The target is a bacterial universal stress protein.

Target sequence: MERWLNVRRVLTPIDFSDNSRLIAESAAYMAGKFGAAMYLIFVVQNFEDYSGFFVPQMSMPNLETELVEGAEDKMENFCKEMQPICDKFGVSELQSRVFMGDVAEQIVDFATEIESDMIIMGTHGYKGLEKIMFGSVADKIVRGAQCPVMTINPYTCCKDSKKE

Starting minibinder sequence: ELAQKKKSKEEAKELMKEILKKFGSNYTFEEEDDSMRGYARSDDADVDVEGRKYEEGGKTSWILYVDPDRNKNLLFEFYMKLISLLIKR

Predicted complex (target, then binder):
């Protein structure tokens, strides 16, 4: 068995946008071909309450906790929907993580931590649909990652799907 | 697009040439101080490879960006061919 052809872990960032399902399904298809484990990650971007002089009753710890818990609930539901798809494609294991912090930094750090063999993510092809430009995040991830990074344009990769 | 980081220009150049040769017996290759570019043509797809130099925190690295061009077949087969080059020993 050729060890150097073994893709064991695939990391896929999502943002719970309309395109996240397509990106995650594409990644699951690829990971399944290797029998790899698939990791989904969402990063709650830091809440910029930077002055410290906002309304006194506002509590940063409570707000952050609520944001993380909400993201964890969305991730749990997303994983429930993805599990049958992962089973169908042959993904060995589906895991997820929610972090808070800088989006690209957390993704790169986690990819290193799990020794990910590949990152599969969306690209800045979100023009006109999302305000968040994944392109700039993707560029930072590509520059920081130690493994190959595959970017998928959700508006071109599946427009000509071969009749399924 | 598939992107792969290398620690040196020579490693990036070697990988670029391996990719280009995998896709075609003839390819173009242009090299400058901070960039490089290659293009290969095949029956299934053309491949465009761009290498860029990055300096960050006193460290230098090179990143190859690999894209299919005029891909008339399944993108999956294109990327599987690339992955075999990037993850082998």
């Amino acid at each position: 068995m050729e060890r150097w052809l073994n893709v064991r872990r695939v990391l896929t960032p999502i943002d719970f946008s309309d395109n996240s399902r397509l990106i995650a399904e594409s990644a699951a298809y690829m990971a399944g071909k290797f029998g790899a484990a698939m990791y989904l990650i969402f990063v709650v971007q830091n809440f910029e309450d930077y002055s410290g002089f906002f309304v006194p009753q506002m509590s940063m710890p409570n707000l952050e906790t609520e944001l993380v818990e909400g993201a964890e609930d969305k991730m749990e539901n997303f994983c429930k929907e993805m599990q049958p798809i992962c089973d169908k494609f042959g993904v060995s294991e589906l895991q997820s993580r929610v972090f808070m912090g800088d989006v690209a930094e957390q993704i790169v750090d986690f990819a290193t931590e799990i020794e990910s063999d590949m990152i599969i993510m969306g690209t800045h092809g979100y023009k006109g649909l999302e305000k968040i430009m994944f392109g700039s995040v993707a560029d930072k991830i590509v520059r920081g990652a130690q493994c190959p990074v595959m970017t998928i344009n959700p508006y071109t990769c599946c427009k000509d799907s071969k009749k399924e | 697009e598939l992107a792969q980081k290398k620690k040196s220009k020579e490693e990036a150049k070697e990988l670029m040439k391996e990719i280009l040769k995998k896709f075609g017996s003839n390819y173009t290759f242009e090299e400058e101080d901070d960039s490089m570019r290659g293009y290969a043509r095949s029956d299934d797809a053309d491949v465009d490879v761009e290498g860029r130099k990055y300096e960050e925190g006193g460290k230098t690295s090179w990143i190859l960006y690999v894209d299919p061009d005029r891909n008339k077949n399944l993108l999956f087969e294109f990327y599987m061919k690339l992955i075999s080059l990037l993850i082998k020993r």

All structures and binding effects described here come from computation rather than experiment.

## Variant 1

K72I+I87A leaves predicted binding about the same, so the starting sequence remains the working design. Alanine at binder position 87, in the second helix, gives up isoleucine's contact with target Val7, while loop position 72 has no steady contact either way. The pose shifts, with binder Ile83 gaining target Met150 and binder Gln4 losing target Pro148.

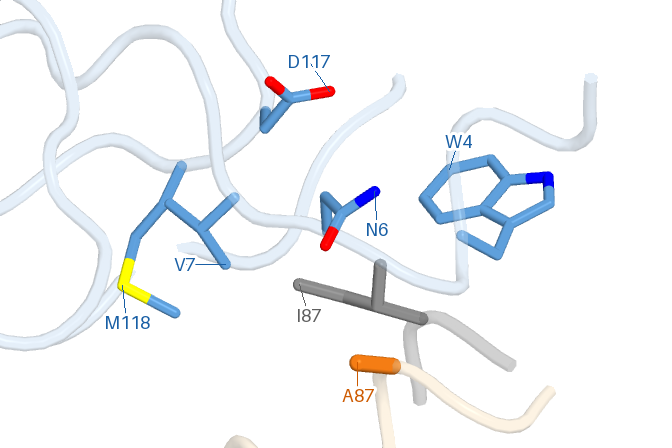
I87A is shown with the old side chain in gray, the new one in orange, and target residues including Trp4, Val7 and Met118 in blue. These views use one predicted model apiece and draw its polar contacts as dashes; only those that persist from model to model count as bonds in the text.

## Variant 2

With L2W+Y54G+K72F+K88L, predicted affinity falls sharply. The binder can no longer be placed reliably. Previously, its Leu2, Tyr54 and Lys88 lie against target Met150, Arg143 and Trp4, respectively. Tryptophan may crowd the first site and glycine would empty the second, but the four effects cannot be separated.

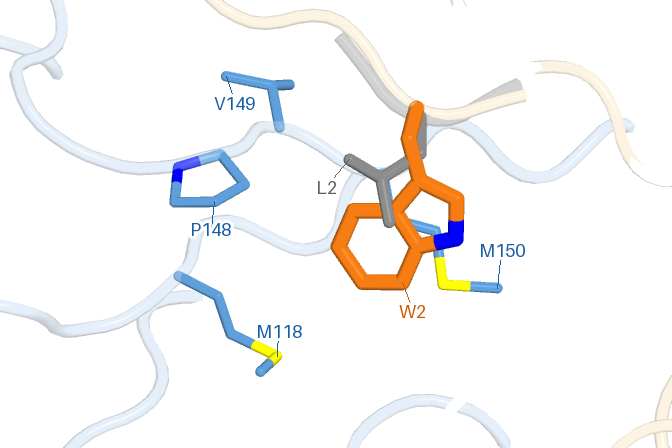
L2W is shown near target Met118, Pro148, Val149 and Met150.

## Variant 3

N73E is predicted to diminish binding greatly. Binder Asn73 sits in a loop with no lasting target contact, and the variant has no dependable pose, so the contacts do not explain the loss.

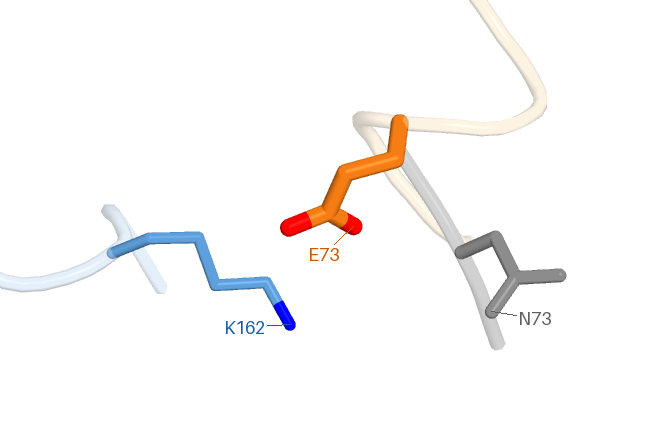
N73E is overlaid on the working design's pose, near target Lys162.

## Variant 4

Q4W+K5Y gives much weaker predicted binding. In the binder's first strand, Gln4 rests on target Pro148 and Lys5 hydrogen-bonds to the backbone of target Arg143. Two large rings may fit poorly here, or the lysine's bond may be missed; the new pose is too uncertain to tell.

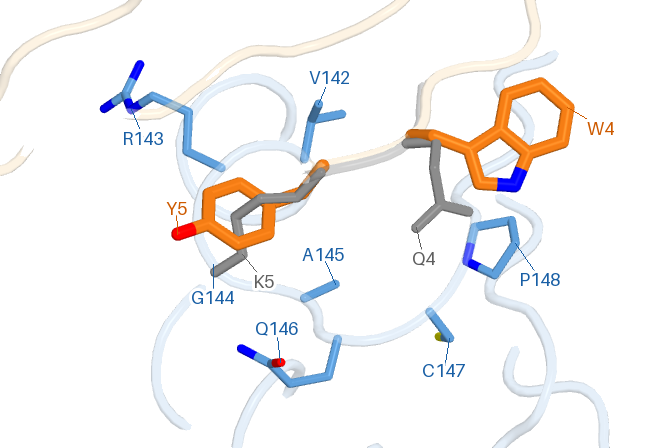
Q4W+K5Y is shown along the target segment from Val142 to Pro148.

## Variant 5

E1M is predicted to boost binding and enters the working design. Binder Met1 keeps the backbone-to-backbone hydrogen bond with target Thr151 and trades a second hydrogen bond for packing against that residue. A flexible, uncharged side chain may suit this spot better than glutamate. Elsewhere, binder Tyr65 loses contact with target Val142.

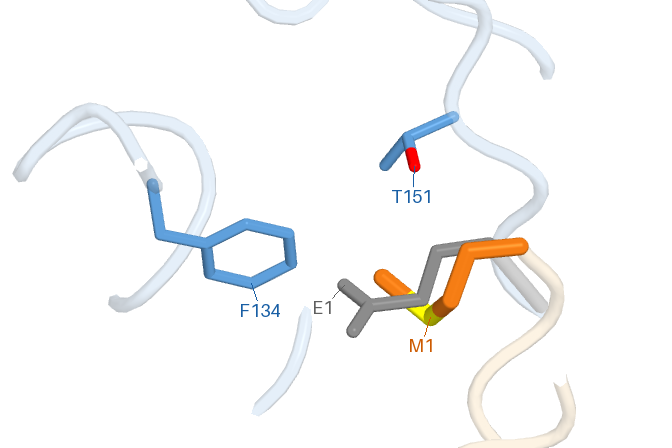
E1M is shown with target Phe134 and Thr151.

## Variant 6

For A3M+K88M, predicted binding is far weaker. No reliable pose emerges. Binder Ala3 lies against target Val142 and pairs its backbone with target Val149, whereas binder Lys88 only grazes target Arg3. A long side chain at position 3 could pry the paired strands apart, although that edit is not tested alone.

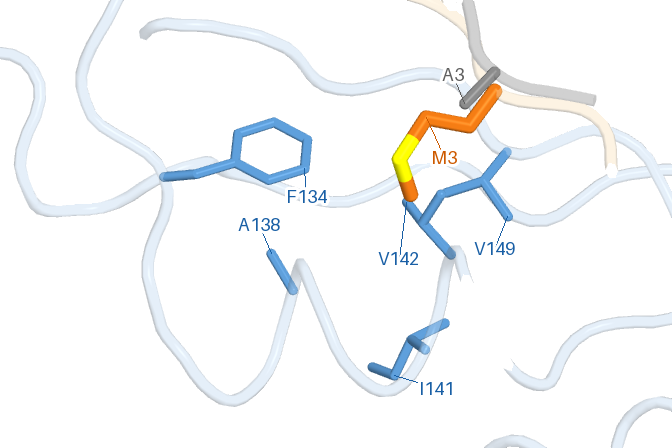
A3M is overlaid on the working design's pose, among target Phe134, Ile141, Val142 and Val149.

## Variant 7

I63E makes predicted affinity fall steeply. Binder Ile63, in the fifth strand, packs against target Val142 and Arg143, and the glutamate variant cannot be placed with confidence. Despite the nearby arginine, this site probably needs a nonpolar surface, since burying a carboxylate means stripping away its water.

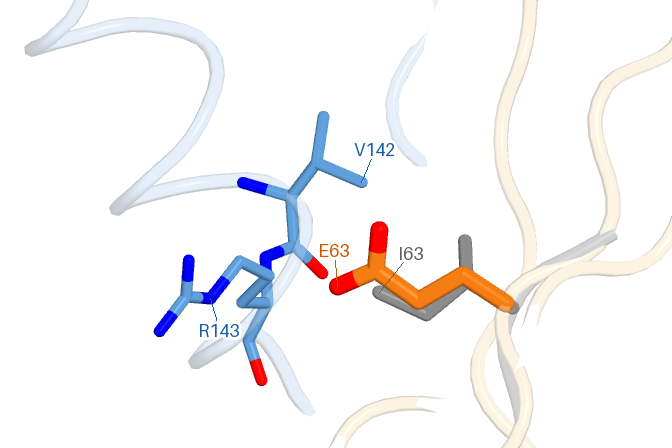
I63E is overlaid on the working design's pose, beside target Val142 and Arg143.

## Variant 8

With A3T+F76A, predicted binding is stronger, and both edits are carried forward. Binder Thr3 retains alanine's contacts and adds a hydrogen bond to the backbone of target Val149, which may reinforce the strand pairing. Binder Ala76 still touches target Tyr29 but lacks phenylalanine's reach to target Met30 and Lys33. Binder Met1 also stops packing against target Thr151. Either edit could account for the gain.

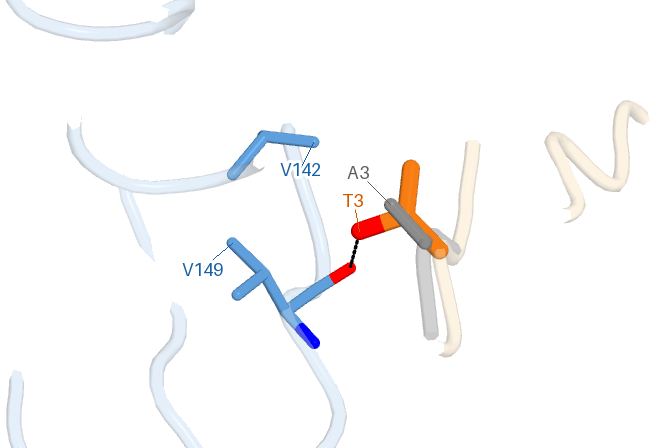
A3T is shown with target Val142 and Val149.

## Variant 9

K72I alone is predicted to diminish binding. Neither side chain at this binder loop position steadily touches the target. The pose shifts, but the contacts offer no explanation.

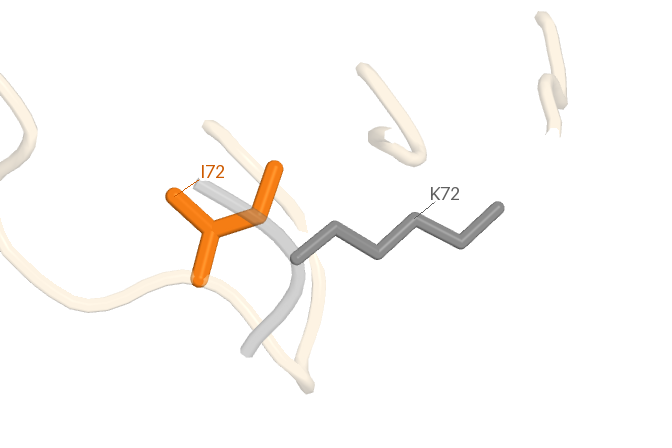
K72I is shown with no target residue close enough to draw.

## Variant 10

After I83R, predicted affinity falls. Binder Ile83, in the second helix, sits against target Phe34 and Met118; arginine keeps only the former. The pose moves, bringing binder Ala76 against target Met30. A charged group is probably a poor match for this hydrophobic patch.

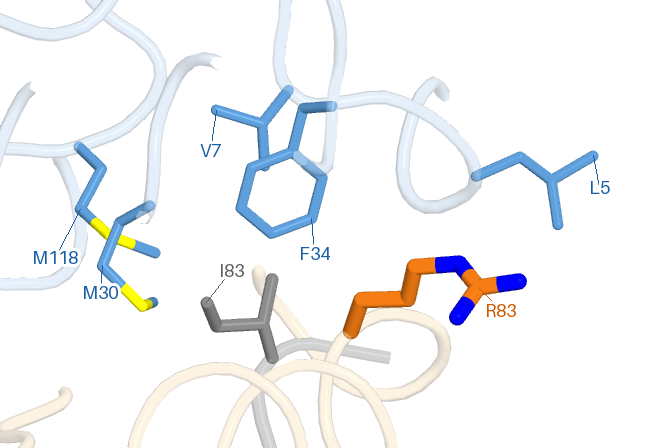
I83R is shown among target Leu5, Val7, Met30, Phe34 and Met118.

## Variant 11

Y79A leaves predicted binding much weaker. Binder Tyr79 lies against target Met150, which alanine scarcely reaches. This suggests that the ring's packing against methionine is an important anchor for the second helix.

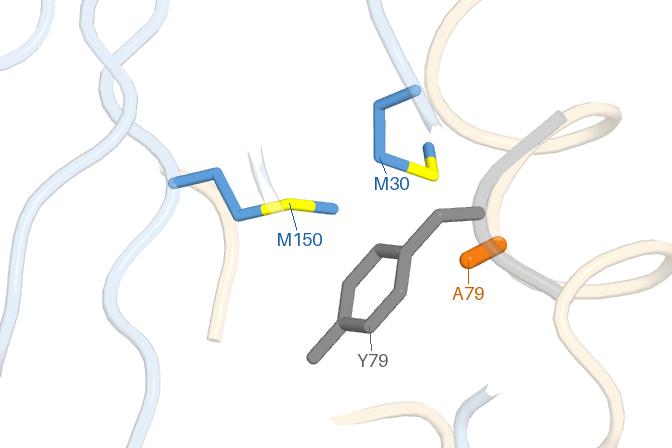
Y79A is shown with target Met30 and Met150.

## Variant 12

D67W+L74Q has little effect on predicted affinity and is not retained. Binder positions 67, in the fifth strand, and 74, in a loop, make no persistent target contact before or after.

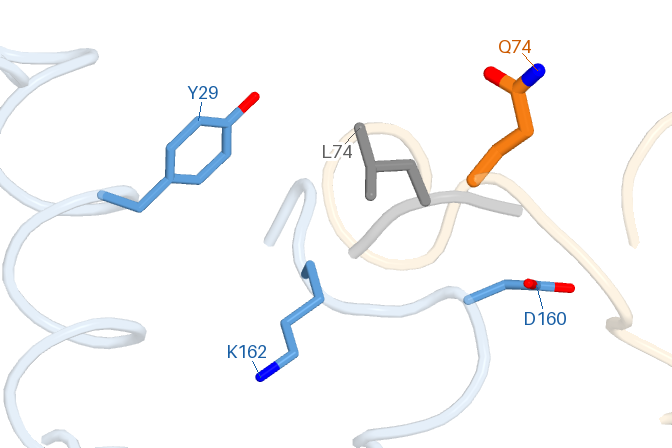
L74Q is shown near target Tyr29, Asp160 and Lys162.

## Variant 13

With L2I+Q4F+E18H+F29I, predicted affinity rises, and this variant becomes the working design. Binder Ile2 keeps target Met150 and adds target Pro148, which binder Phe4 also contacts; aromatic rings often stack well on proline. In the binder's first helix, His18 meets target Trp4, where glutamate had no steady contact. Binder Ile29 makes no lasting contact.

As the pose shifts, binder Leu15 gains target Trp4, binder Leu86 moves from target Pro148 to the same tryptophan, and binder Leu75 reaches target Thr156. The new cluster around the tryptophan may help, but no single edit can be credited.

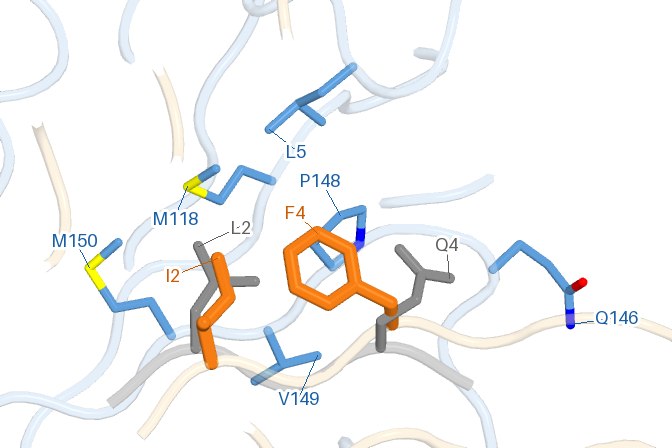
L2I+Q4F is shown with target residues including Gln146, Pro148 and Met150.

## Variant 14

L15D results in weaker predicted binding. Aspartate loses the contact that binder Leu15 makes with target Trp4, and the pose changes. A short, charged side chain is probably a poor substitute for leucine against an indole ring.

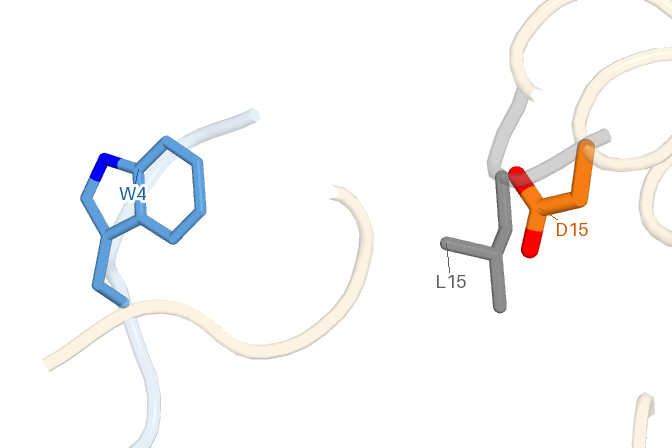
L15D is shown beside target Trp4.

## Variant 15

M1Y+L15M+L75K+I87V is predicted to diminish binding greatly. Binder Tyr1 adds packing and a hydrogen bond with target Thr151, binder Met15 keeps target Trp4, and binder Val87 touches target Leu5 as well as Phe34. Binder Lys5 gains a hydrogen bond to the backbone of target Ala145. The visible loss is at binder position 75, where lysine only brushes target Thr156 and Cys157 instead of packing on the threonine. These contacts do not readily explain so large a drop.

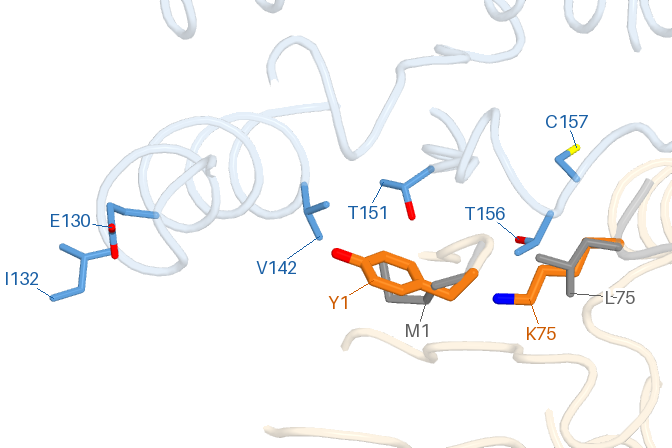
M1Y+L75K is shown with target residues including Thr151, Thr156 and Cys157.

## Variant 16

I87A alone gives stronger predicted binding and joins the working design. Binder Ile87 by now rests on target Phe34, whereas alanine only skims target Arg3, Leu5 and Phe34. Binder Ile83 gains target Met150, as in variant 1, so the smaller residue may let the helix settle better. In that earlier variant, K72I may have masked a benefit, although the surrounding sequence also differed.

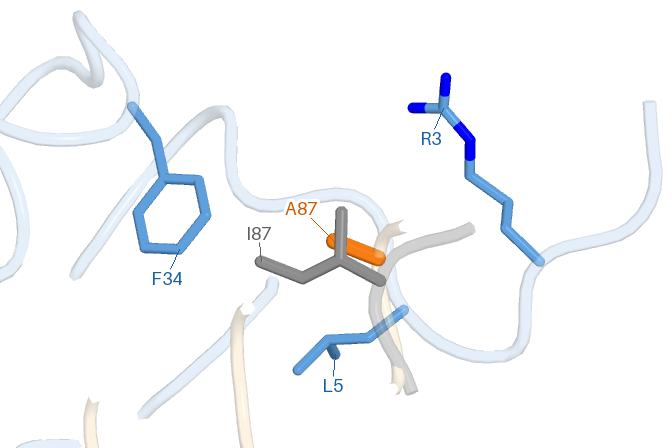
I87A is shown with target Arg3, Leu5 and Phe34.

## Variant 17

When I83R is made in this working design, predicted affinity falls sharply. Binder Arg83 keeps target Phe34, and both touches target Leu5 and hydrogen-bonds to its backbone, but loses target Met118 and Met150. In the shifted pose, binder Leu75, Ala76 and Tyr79 gain contacts, while binder Glu14, Leu15 and His18 all leave target Trp4. Losing that cluster may explain why the cost exceeds that in variant 10.

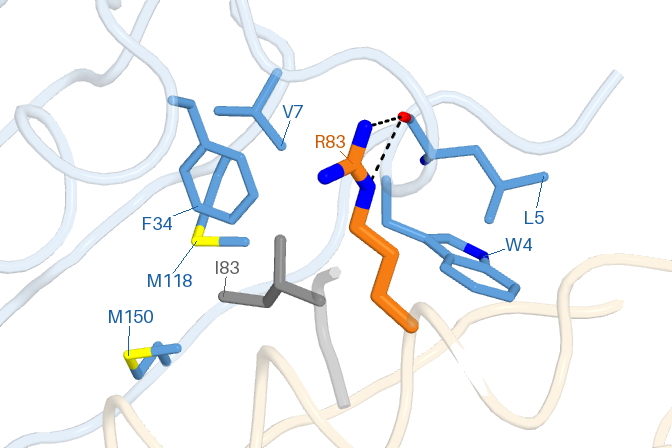
I83R is shown among target Trp4, Leu5, Phe34, Met118 and Met150.

## Variant 18

For L15Y+H18E+Y54E+A76F, predicted binding is far weaker. Binder Glu54 adds a salt bridge with target Arg143, and binder Phe76 lies against target Ser26, Tyr29, Met30 and Ile152. However, the pose shifts and target Trp4 is largely released: binder Tyr15 and Glu18 hardly touch the target, and binder Glu14 and Leu86 lose their packing and backbone hydrogen bond with it, respectively. Binder Ile83 also loses target Met150. These losses appear to outweigh the gains, though no edit is isolated.

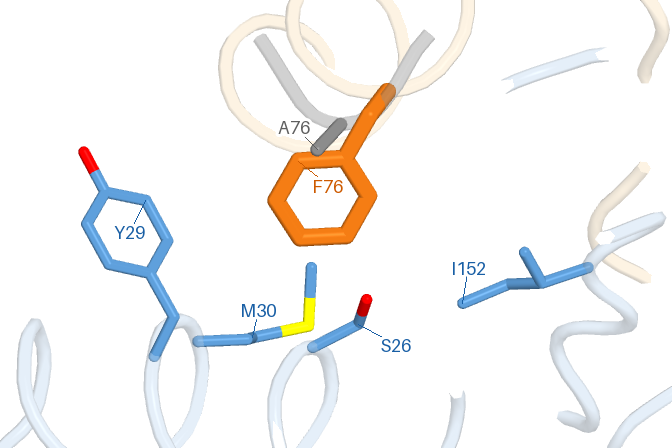
A76F is shown with target Ser26, Tyr29, Met30 and Ile152.

## Final design

The best design is variant 16, which carries E1M+L2I+A3T+Q4F+E18H+F29I+F76A+I87A. Its predicted binding is much stronger than that of the starting sequence, and its interface is modelled with confidence.

Final sequence: MITFKKKSKEEAKELMKHILKKFGSNYTIEEEDDSMRGYARSDDADVDVEGRKYEEGGKTSWILYVDPDRNKNLLAEFYMKLISLLAKR

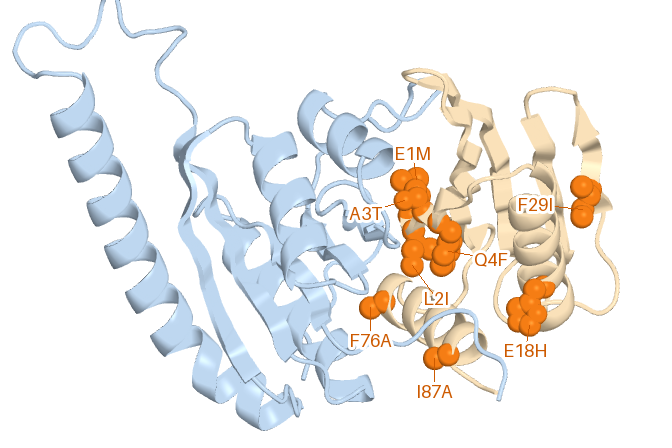
The final complex is shown with the target in pale blue, the binder in pale orange and side chains that differ from the start as orange spheres.

## What the predictions favor

The predictions favor a binder strand whose backbone pairs with target Val149 and Thr151. Along that strand, they favor nonpolar Met1 against target Phe134, branched Ile2 against target Pro148 and Met150, compact, hydrogen-bonding Thr3 beside target Val142, and aromatic Phe4 on target Pro148. Binder Lys5, Tyr54 and nonpolar Ile63 surround target Arg143.

On the binder's second helix, large hydrophobic Tyr79, Met80 and Ile83 cover the target patch of Met30, Phe34, Met118 and Met150, with a small residue preferred at binder position 87. Binder Leu15, His18 and Leu86 offer aliphatic and aromatic surfaces to target Trp4. Several of these preferences rest on grouped edits or on contacts alone.

The predictions argue against acidic residues at binder positions 15, 63 and 73, arginine at 83, isoleucine at 72 and removal of the ring at 79. Less certainly, they disfavor bulky replacements at binder positions 2, 3 and 5, and new contacts gained at the expense of the hold on target Trp4.